The target is a cupin domain-containing (S)-ureidoglycine aminohydrolase from Microbacteriaceae.

Target sequence: MTAVEGLDPVVALAVDVPLDAVQVDDVLDGEPATGTVVLGEFDGREYGVWEITPGAMSDVENDEFFVVVAGAGSVEFLDDEVVVHLVPGSVMTLSAGARTIWTVTQTLRKVWMAT

Starting nanobody, numbered sequentially: QVQLVESGGGLVRPGGSLRLSCAASGSIFGLYFMGWYRQAPGKQRELVARITSSGSTNYADSVKGRFTISRDNAKNAVYLQMNSLKPEDTAVYYCNALLLDRRLTQYWGQGTQVTVSS

The predicted pose of the binder on its target:
């Protein structure tokens, strides 16, 4: 396919996301693996695809906007004592420094943009 | 640093009960949850139960209704009451704690053996 730059959409579900095991110090259950692919930048902000396989891990977040495109799980925000359940189509933001636990039941993929 | 010390493991017949204890010491300000994991030979370590400082609990499906986790915040201790024990519960049980610090640091005990055998 002869591409016109900037006019060829990426199919988020078709992106090959190489996965690495979550570091043992961050694992809370199972053997989750994660990966990130940066697809580009818009107005100086990186965007891409992130994937996590079933299990649970702790994390400290960066500023980000995301849309879930596949999978299922939840994110607990430890400072707020809130659990958010995620399904395909879920849209939300993450604030830098937020302390979280991701619990994933079906391999979850999100499209994200740094903010 | 946080140190976790388990006690209460042992040998018990099927259908019996045991109570595990874990005490945290050291730099324990900000402990978010404490809990128990177990690992049988040749198997992955798995969550058994955990409890937050506010008392919220989470149990593995395999132990619901048989095990009860409790916490004494004044003593920084967590307890696991294990009833109706089965041979499948045989494992090394590890106390675990998560500190609500900048990196969400986890701490682990050395483990205590639980053996359920006729």
């Amino acid at each position: 396919m002869t591409a016109v730059e900037g006019l060829d959409p990426v199919v988020a579900l078709a992106v090959d996301v190489p996965l690495d095991a979550v570091q043992v110090d961050d694992v809370l259950d199972g053997e989750p693996a994660t990966g990130t692919v940066v697809l580009g930048e818009f107005d100086g902000r990186e965007y891409g695809v992130w994937e996590i396989t079933p299990g649970a891990m702790s994390d400290v977040e960066n500023d980000e906007f995301f849309v879930v495109v596949a999978g299922a799980g939840s994110v607990e925000f430890l400072d707020d004592e809130v659990v958010v359940h995620l399904v395909p189509g879920s849209v939300m933001t993450l604030s830098a420094g937020a302390r979280t636990i991701w619990t994933v039941t079906q391999t979850l993929r999100k499209v994200w943009m740094a903010t | 640093q946080v140190q976790l010390v388990e006690s209460g493991g042992g040998l018990v017949r099927p259908g019996g009960s045991l109570r595990l204890s874990c005490a945290a010491s050291g730099s324990i300000f900000g402990l978010y949850f404490m809990g128990w994991y177990r690992q049988a030979p040749g198997k992955q370590r798995e969550l058994v139960a955990r409890i937050t400082s506010s008392g919220s609990t989470n149990y593995a499906d395999s132990v619901k209704g048989r095990f009860t986790i409790s916490r004494d915040n004044a003593k920084n201790a967590v307890y696991l009451q294990m009833n109706s024990l089965k041979p499948e519960d045989t494992a090394v049980y590890y106390c675990n704690a998560l500190l609500l610090d900048r990196r969400l640091t986890q701490y682990w005990g050395q483990g205590t053996q639980v053996t359920v055998s006729s």

All structures and binding changes here are computed predictions, not measurements.

## Q106→L

The binder's Q106, in CDR3, hydrogen-bonds to the target backbone at D25 and V27 and packs against L28. Would Q106→L change predicted binding from that of the starting design?

Yes, it becomes much weaker. No reliable pose emerges, perhaps because leucine's side chain cannot form hydrogen bonds.

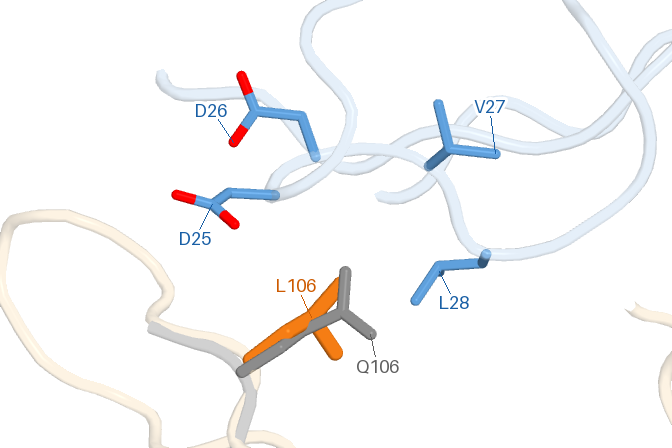
Q106→L near target D25, V27 and L28, with the old side chain gray, the new one orange and target residues blue. Throughout, dashed lines are the polar contacts of just the one model drawn; the description keeps to bonds found in a majority of the models.

## Q106→I

Is Q106→I, replacing the same backbone-contacting glutamine, worth synthesizing for tighter binding?

No, it is predicted to bind far worse. The pose is again uncertain, suggesting that hydrophobic packing cannot replace the amide's bonds.

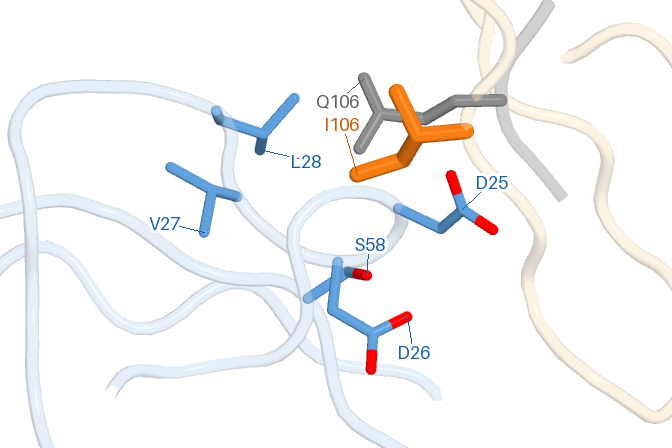
Q106→I near target D25, V27 and L28.

## F29→S and F33→Y

In the binder's CDR1, F29 makes no lasting contact, while F33 rests on target L28. Is a mutant with F29→S and F33→Y a stronger or weaker binder than the starting design?

Stronger, the model predicts, and both mutations carry forward. S29 stays out of contact, while Y33 hydrogen-bonds to target E76 and packs against I101. The new hydroxyl plausibly helps, though this mutant cannot separate the two changes.

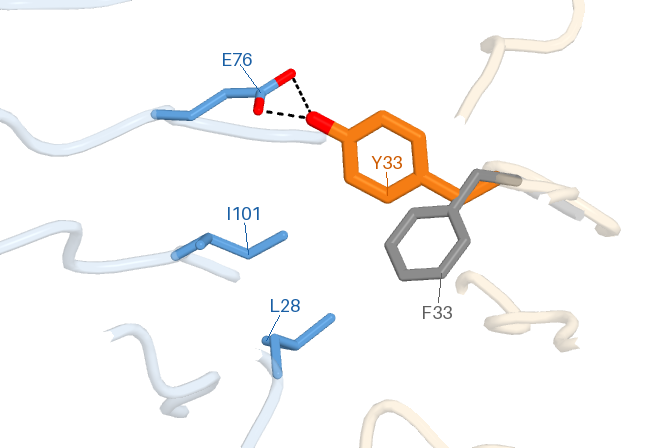
F33→Y with target L28, E76 and I101.

## L100→W

The binder's L100, in CDR3, lies against target L78 and R99, and its backbone hydrogen-bonds to R99. After L100→W, is predicted binding up, down or flat?

Sharply down from the best design so far. The model cannot place this mutant convincingly, and tryptophan may be too bulky here.

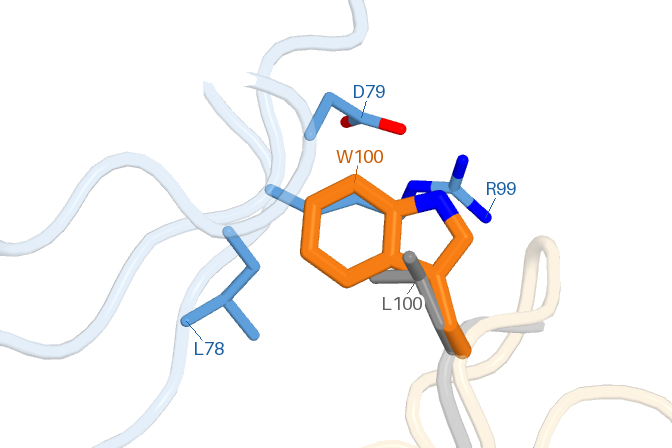
L100→W laid onto the earlier design's pose, near target L78, D79 and R99.

## S56→K

The binder's S56, in CDR2, has no steady partner. Could S56→K weaken the interaction?

Unlikely: predicted binding stays about the same, and serine is kept. Lysine only grazes target E81, apparently too little to matter.

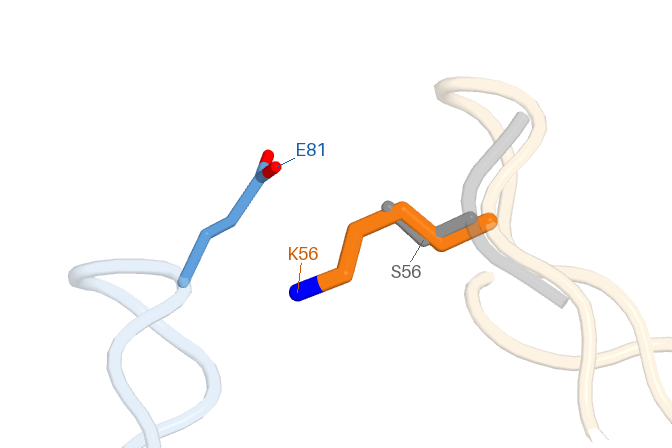
S56→K near target E81.

## L98→V

In CDR3, the binder's L98 packs against target L28. Should we expect L98→V to boost binding?

No, expect a steep decline. No dependable pose is found, and the shorter valine may leave a gap in the hydrophobic packing.

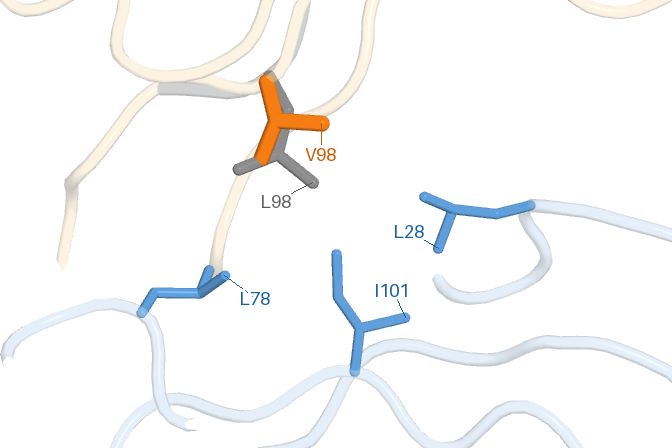
L98→V near target L28, L78 and I101.

## Y32→G

The binder's Y32, in CDR1, hydrogen-bonds to target E76 and leans on L78. Would Y32→G bind any differently from the best design so far?

Yes, more strongly in the prediction, so glycine stays. G32 makes no stable contact, but neighboring Y33 now packs against target E76 and L78 instead of I101. Framework Q44 gains contact with target G30, while the binder's Y37 loses its bond to the L28 backbone and L100 its packing on R99. Removing one ring may let the next settle better.

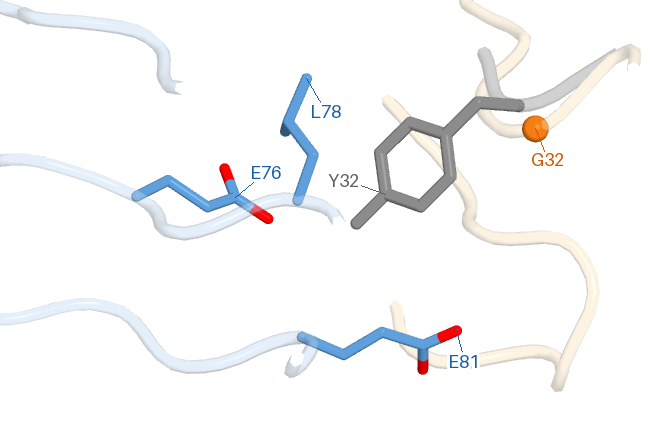
Y32→G with target E76, L78 and E81.

## S56→K with G32 present

The binder's S56 now just brushes target E81. Is S56→K worth synthesizing in this setting?

Yes, it is predicted to bind more tightly and joins the best design so far. K56 hydrogen-bonds to the backbone of target E81. Since the same mutation was neutral before, the shift accompanying Y32→G probably brings this partner within reach.

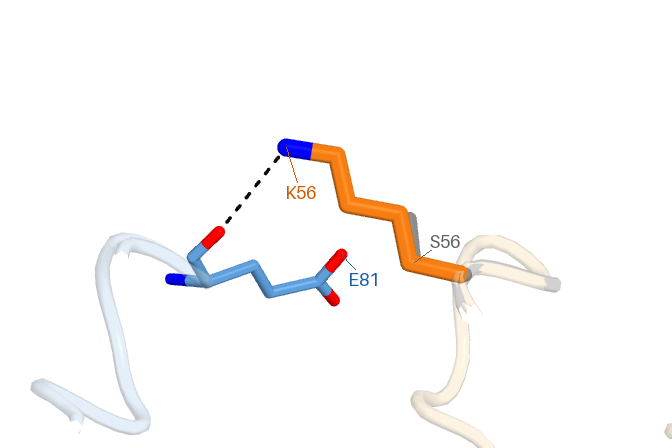
S56→K beside target E81.

## Y33→F and R102→M

The binder's Y33 now hydrogen-bonds to target E76 and the L78 backbone, and packs against E76, L78 and E81. R102, in CDR3, only skims target V60. Do Y33→F and R102→M together make a stronger or weaker binder?

A much weaker one, by prediction. F33 keeps only the L78 packing, and M102 still skims V60. Binder Y37, Q44 and R50 lose contacts with target D29, E31 and I101, respectively. The missing hydroxyl is a suspect, but either mutation could contribute.

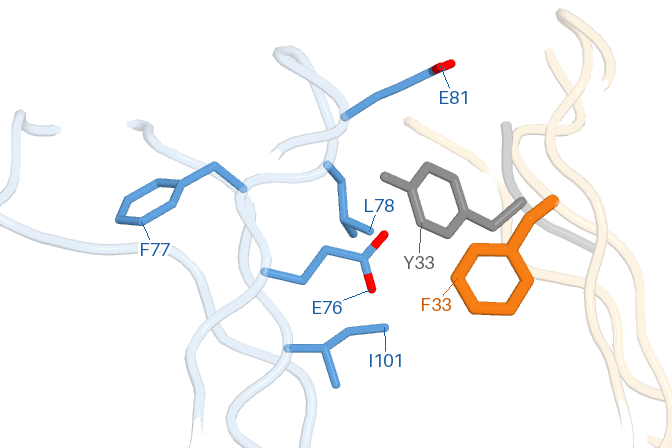
Y33→F with target E76, L78 and E81.

## L104→Q

The binder's L104, in CDR3, nestles against target S58, L78 and R99. Does L104→Q send predicted binding up, down or nowhere?

Far down. Yet glutamine keeps those contacts and hydrogen-bonds to the target backbone at D59 and T100. Binder R103 also gains a salt bridge to target D26, though Q44 loses its bond to E31. The contacts do not readily explain the drop; burying a polar amide may cost more than its bonds repay.

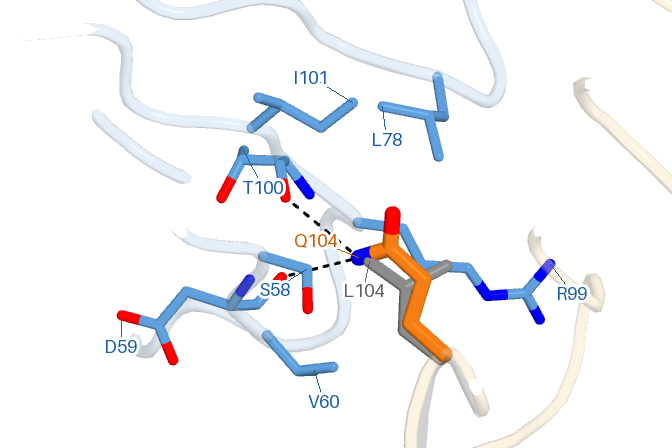
L104→Q among target S58, D59, L78, R99 and T100.

## L100→A

The binder's L100 still packs on target L78, with its backbone bonded to R99. Could L100→A weaken the interaction?

Yes, severely, according to the model, which finds no trustworthy pose. With tryptophan also faring badly, the site seems to need a side chain of about leucine's size.

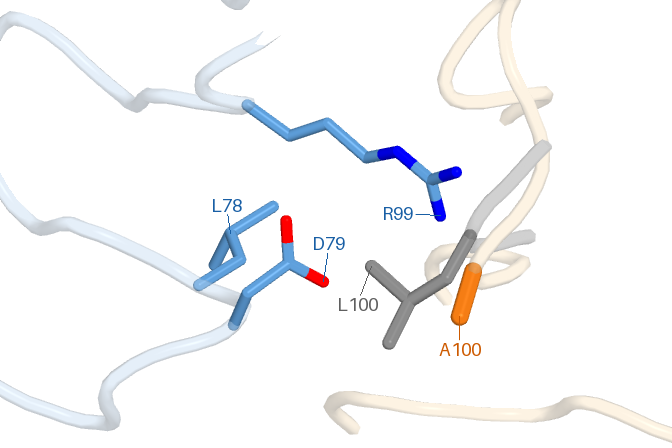
L100→A near target L78, D79 and R99.

## Q106→Y

The binder's Q106 now hydrogen-bonds to target S58 and the backbone of D25 and D26, and packs against D26 and L28. Should we expect a boost from Q106→Y?

No, expect a large decline, with the pose left unresolved. Tyrosine can hydrogen-bond, but its rigid ring probably cannot match the geometry of glutamine's flexible amide.

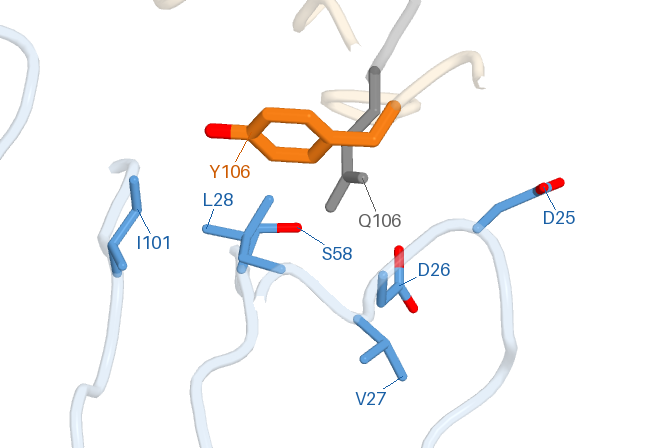
Q106→Y near target D25, D26, L28 and S58.

## Y33→F alone

Y33→F removes just the hydroxyl from the binder's tyrosine, which bonds to target E76 and the L78 backbone. Would that change predicted binding?

Yes, it becomes far weaker. F33 packs against target L78 and I101 without those bonds. Binder R103 gains a salt bridge to target D26, but framework Y37, R45 and L47 lose contacts with target D29 and G30. This isolates the hydroxyl, which appears to help position the whole binder.

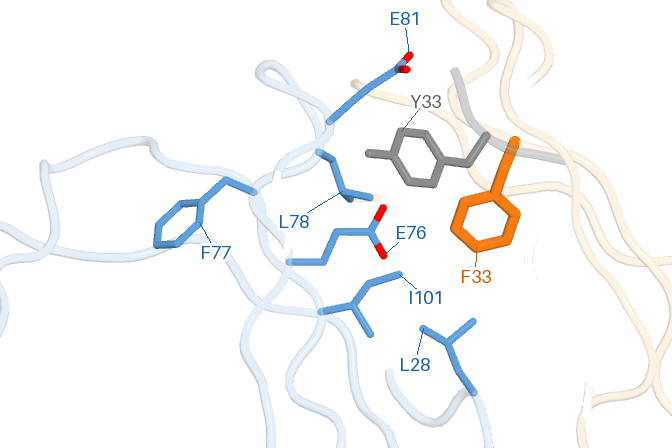
Y33→F with target E76, L78 and I101.

## L104→D

The binder's L104 packs against target S58, L78 and R99. Is L104→D worth synthesizing for tighter binding?

No, it is expected to bind much worse, and no credible pose appears. Despite the nearby arginine, burying a carboxylate beside target L78 is probably costly.

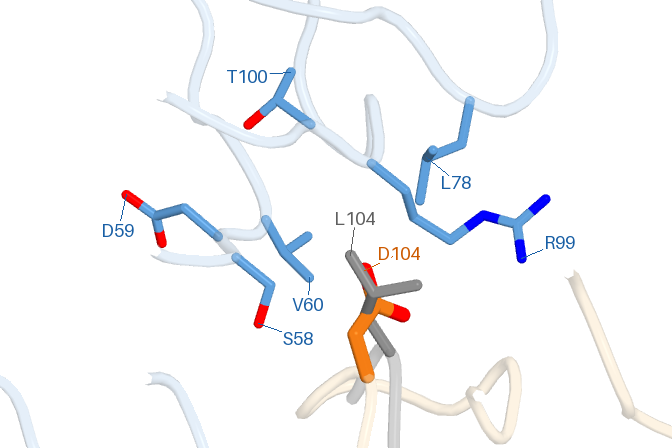
L104→D near target S58, L78 and R99.

## L104→H

L104→H puts a ring in the binder leucine's place against target S58, L78 and R99. Is this mutant stronger or weaker than the best design so far?

Much weaker in the prediction, with no settled pose. Amide, acid and imidazole all fare poorly, suggesting that this spot prefers a nonpolar side chain.

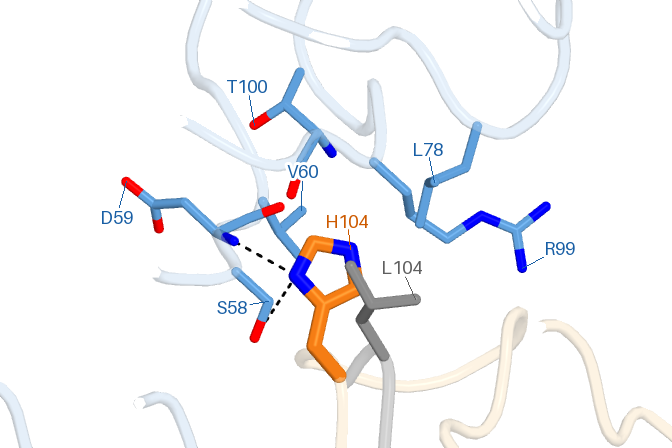
L104→H near target S58, L78 and R99.

## K56→D

The binder's K56 hydrogen-bonds to the backbone of target E81. Is predicted binding up, down or flat after K56→D?

Well down, by a large margin. D56 has no steady partner. Binder Y33 loses its bond to the target's L78 backbone, and contacts shift from target D29 and G30 toward V27 and L28. Aspartate cannot donate lysine's hydrogen bond and is probably repelled by E81.

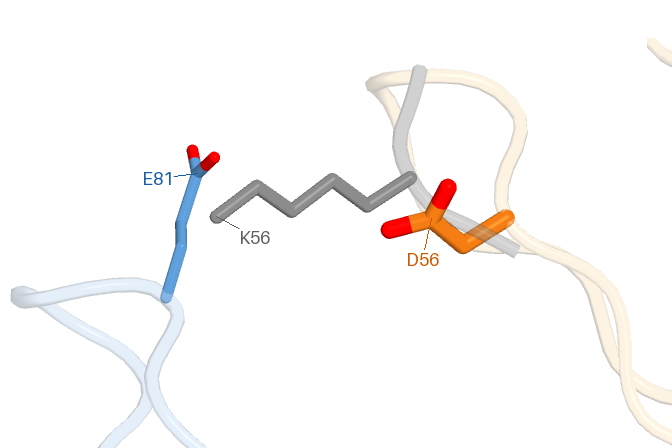
K56→D near target E81.

## G30→D

The binder's G30, in CDR1, makes no lasting contact with the target. Could G30→D weaken the interaction?

Unlikely: it is predicted to strengthen it, and the mutation is kept. D30 also stays out of contact, while binder L104 gains packing on target D59 and Q106 loses its bond to S58. These changes do not clearly explain the gain, which may reflect the shape of the loop.

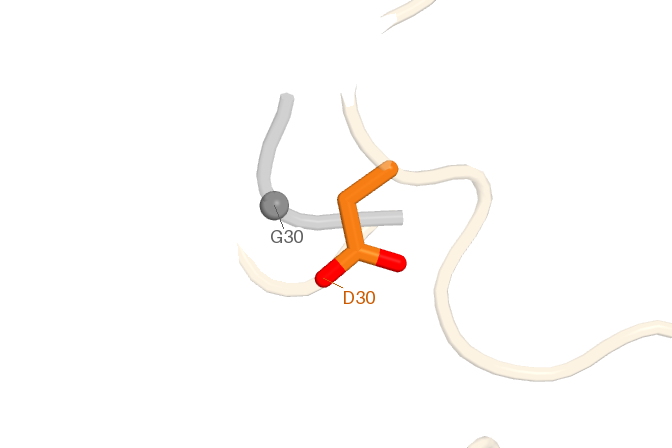
G30→D, with no target residue close enough to draw.

## What the predictions favor

The best design overall carries F29→S, G30→D, Y32→G, F33→Y and S56→K. It has a confidently modelled interface and is predicted to bind far better than the starting nanobody.

Final sequence: QVQLVESGGGLVRPGGSLRLSCAASGSISDLGYMGWYRQAPGKQRELVARITSSGKTNYADSVKGRFTISRDNAKNAVYLQMNSLKPEDTAVYYCNALLLDRRLTQYWGQGTQVTVSS

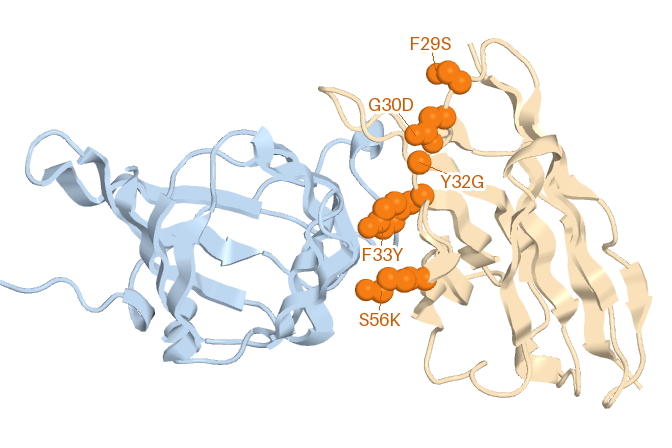
The final complex, with the target pale blue, the binder pale orange and side chains that differ from the start as orange spheres.

Around target E76 and L78, the predictions favor tyrosine at binder position 33, offering both a ring and a hydroxyl, with glycine beside it at 32. Binder R50 adds a salt bridge to E76. Target E81 takes hydrogen bonds from binder T52, S54 and K56, where lysine helps only once G32 is present.

In CDR3, the predictions favor leucines at 98, 100 and 104, against the target surface formed by V60, L78, R99 and I101, and glutamine at 106 to reach the backbone around target D25. Framework Y37, Q44, R45, L47 and W108 hold the target's V27–E31 loop, though none is tested by mutation.

The changes to avoid, by these predictions, are removing the hydroxyl at binder position 33, placing an acid at 56, shrinking 98, greatly resizing 100, making 104 polar, and replacing the amide at 106 with an aliphatic or aromatic group.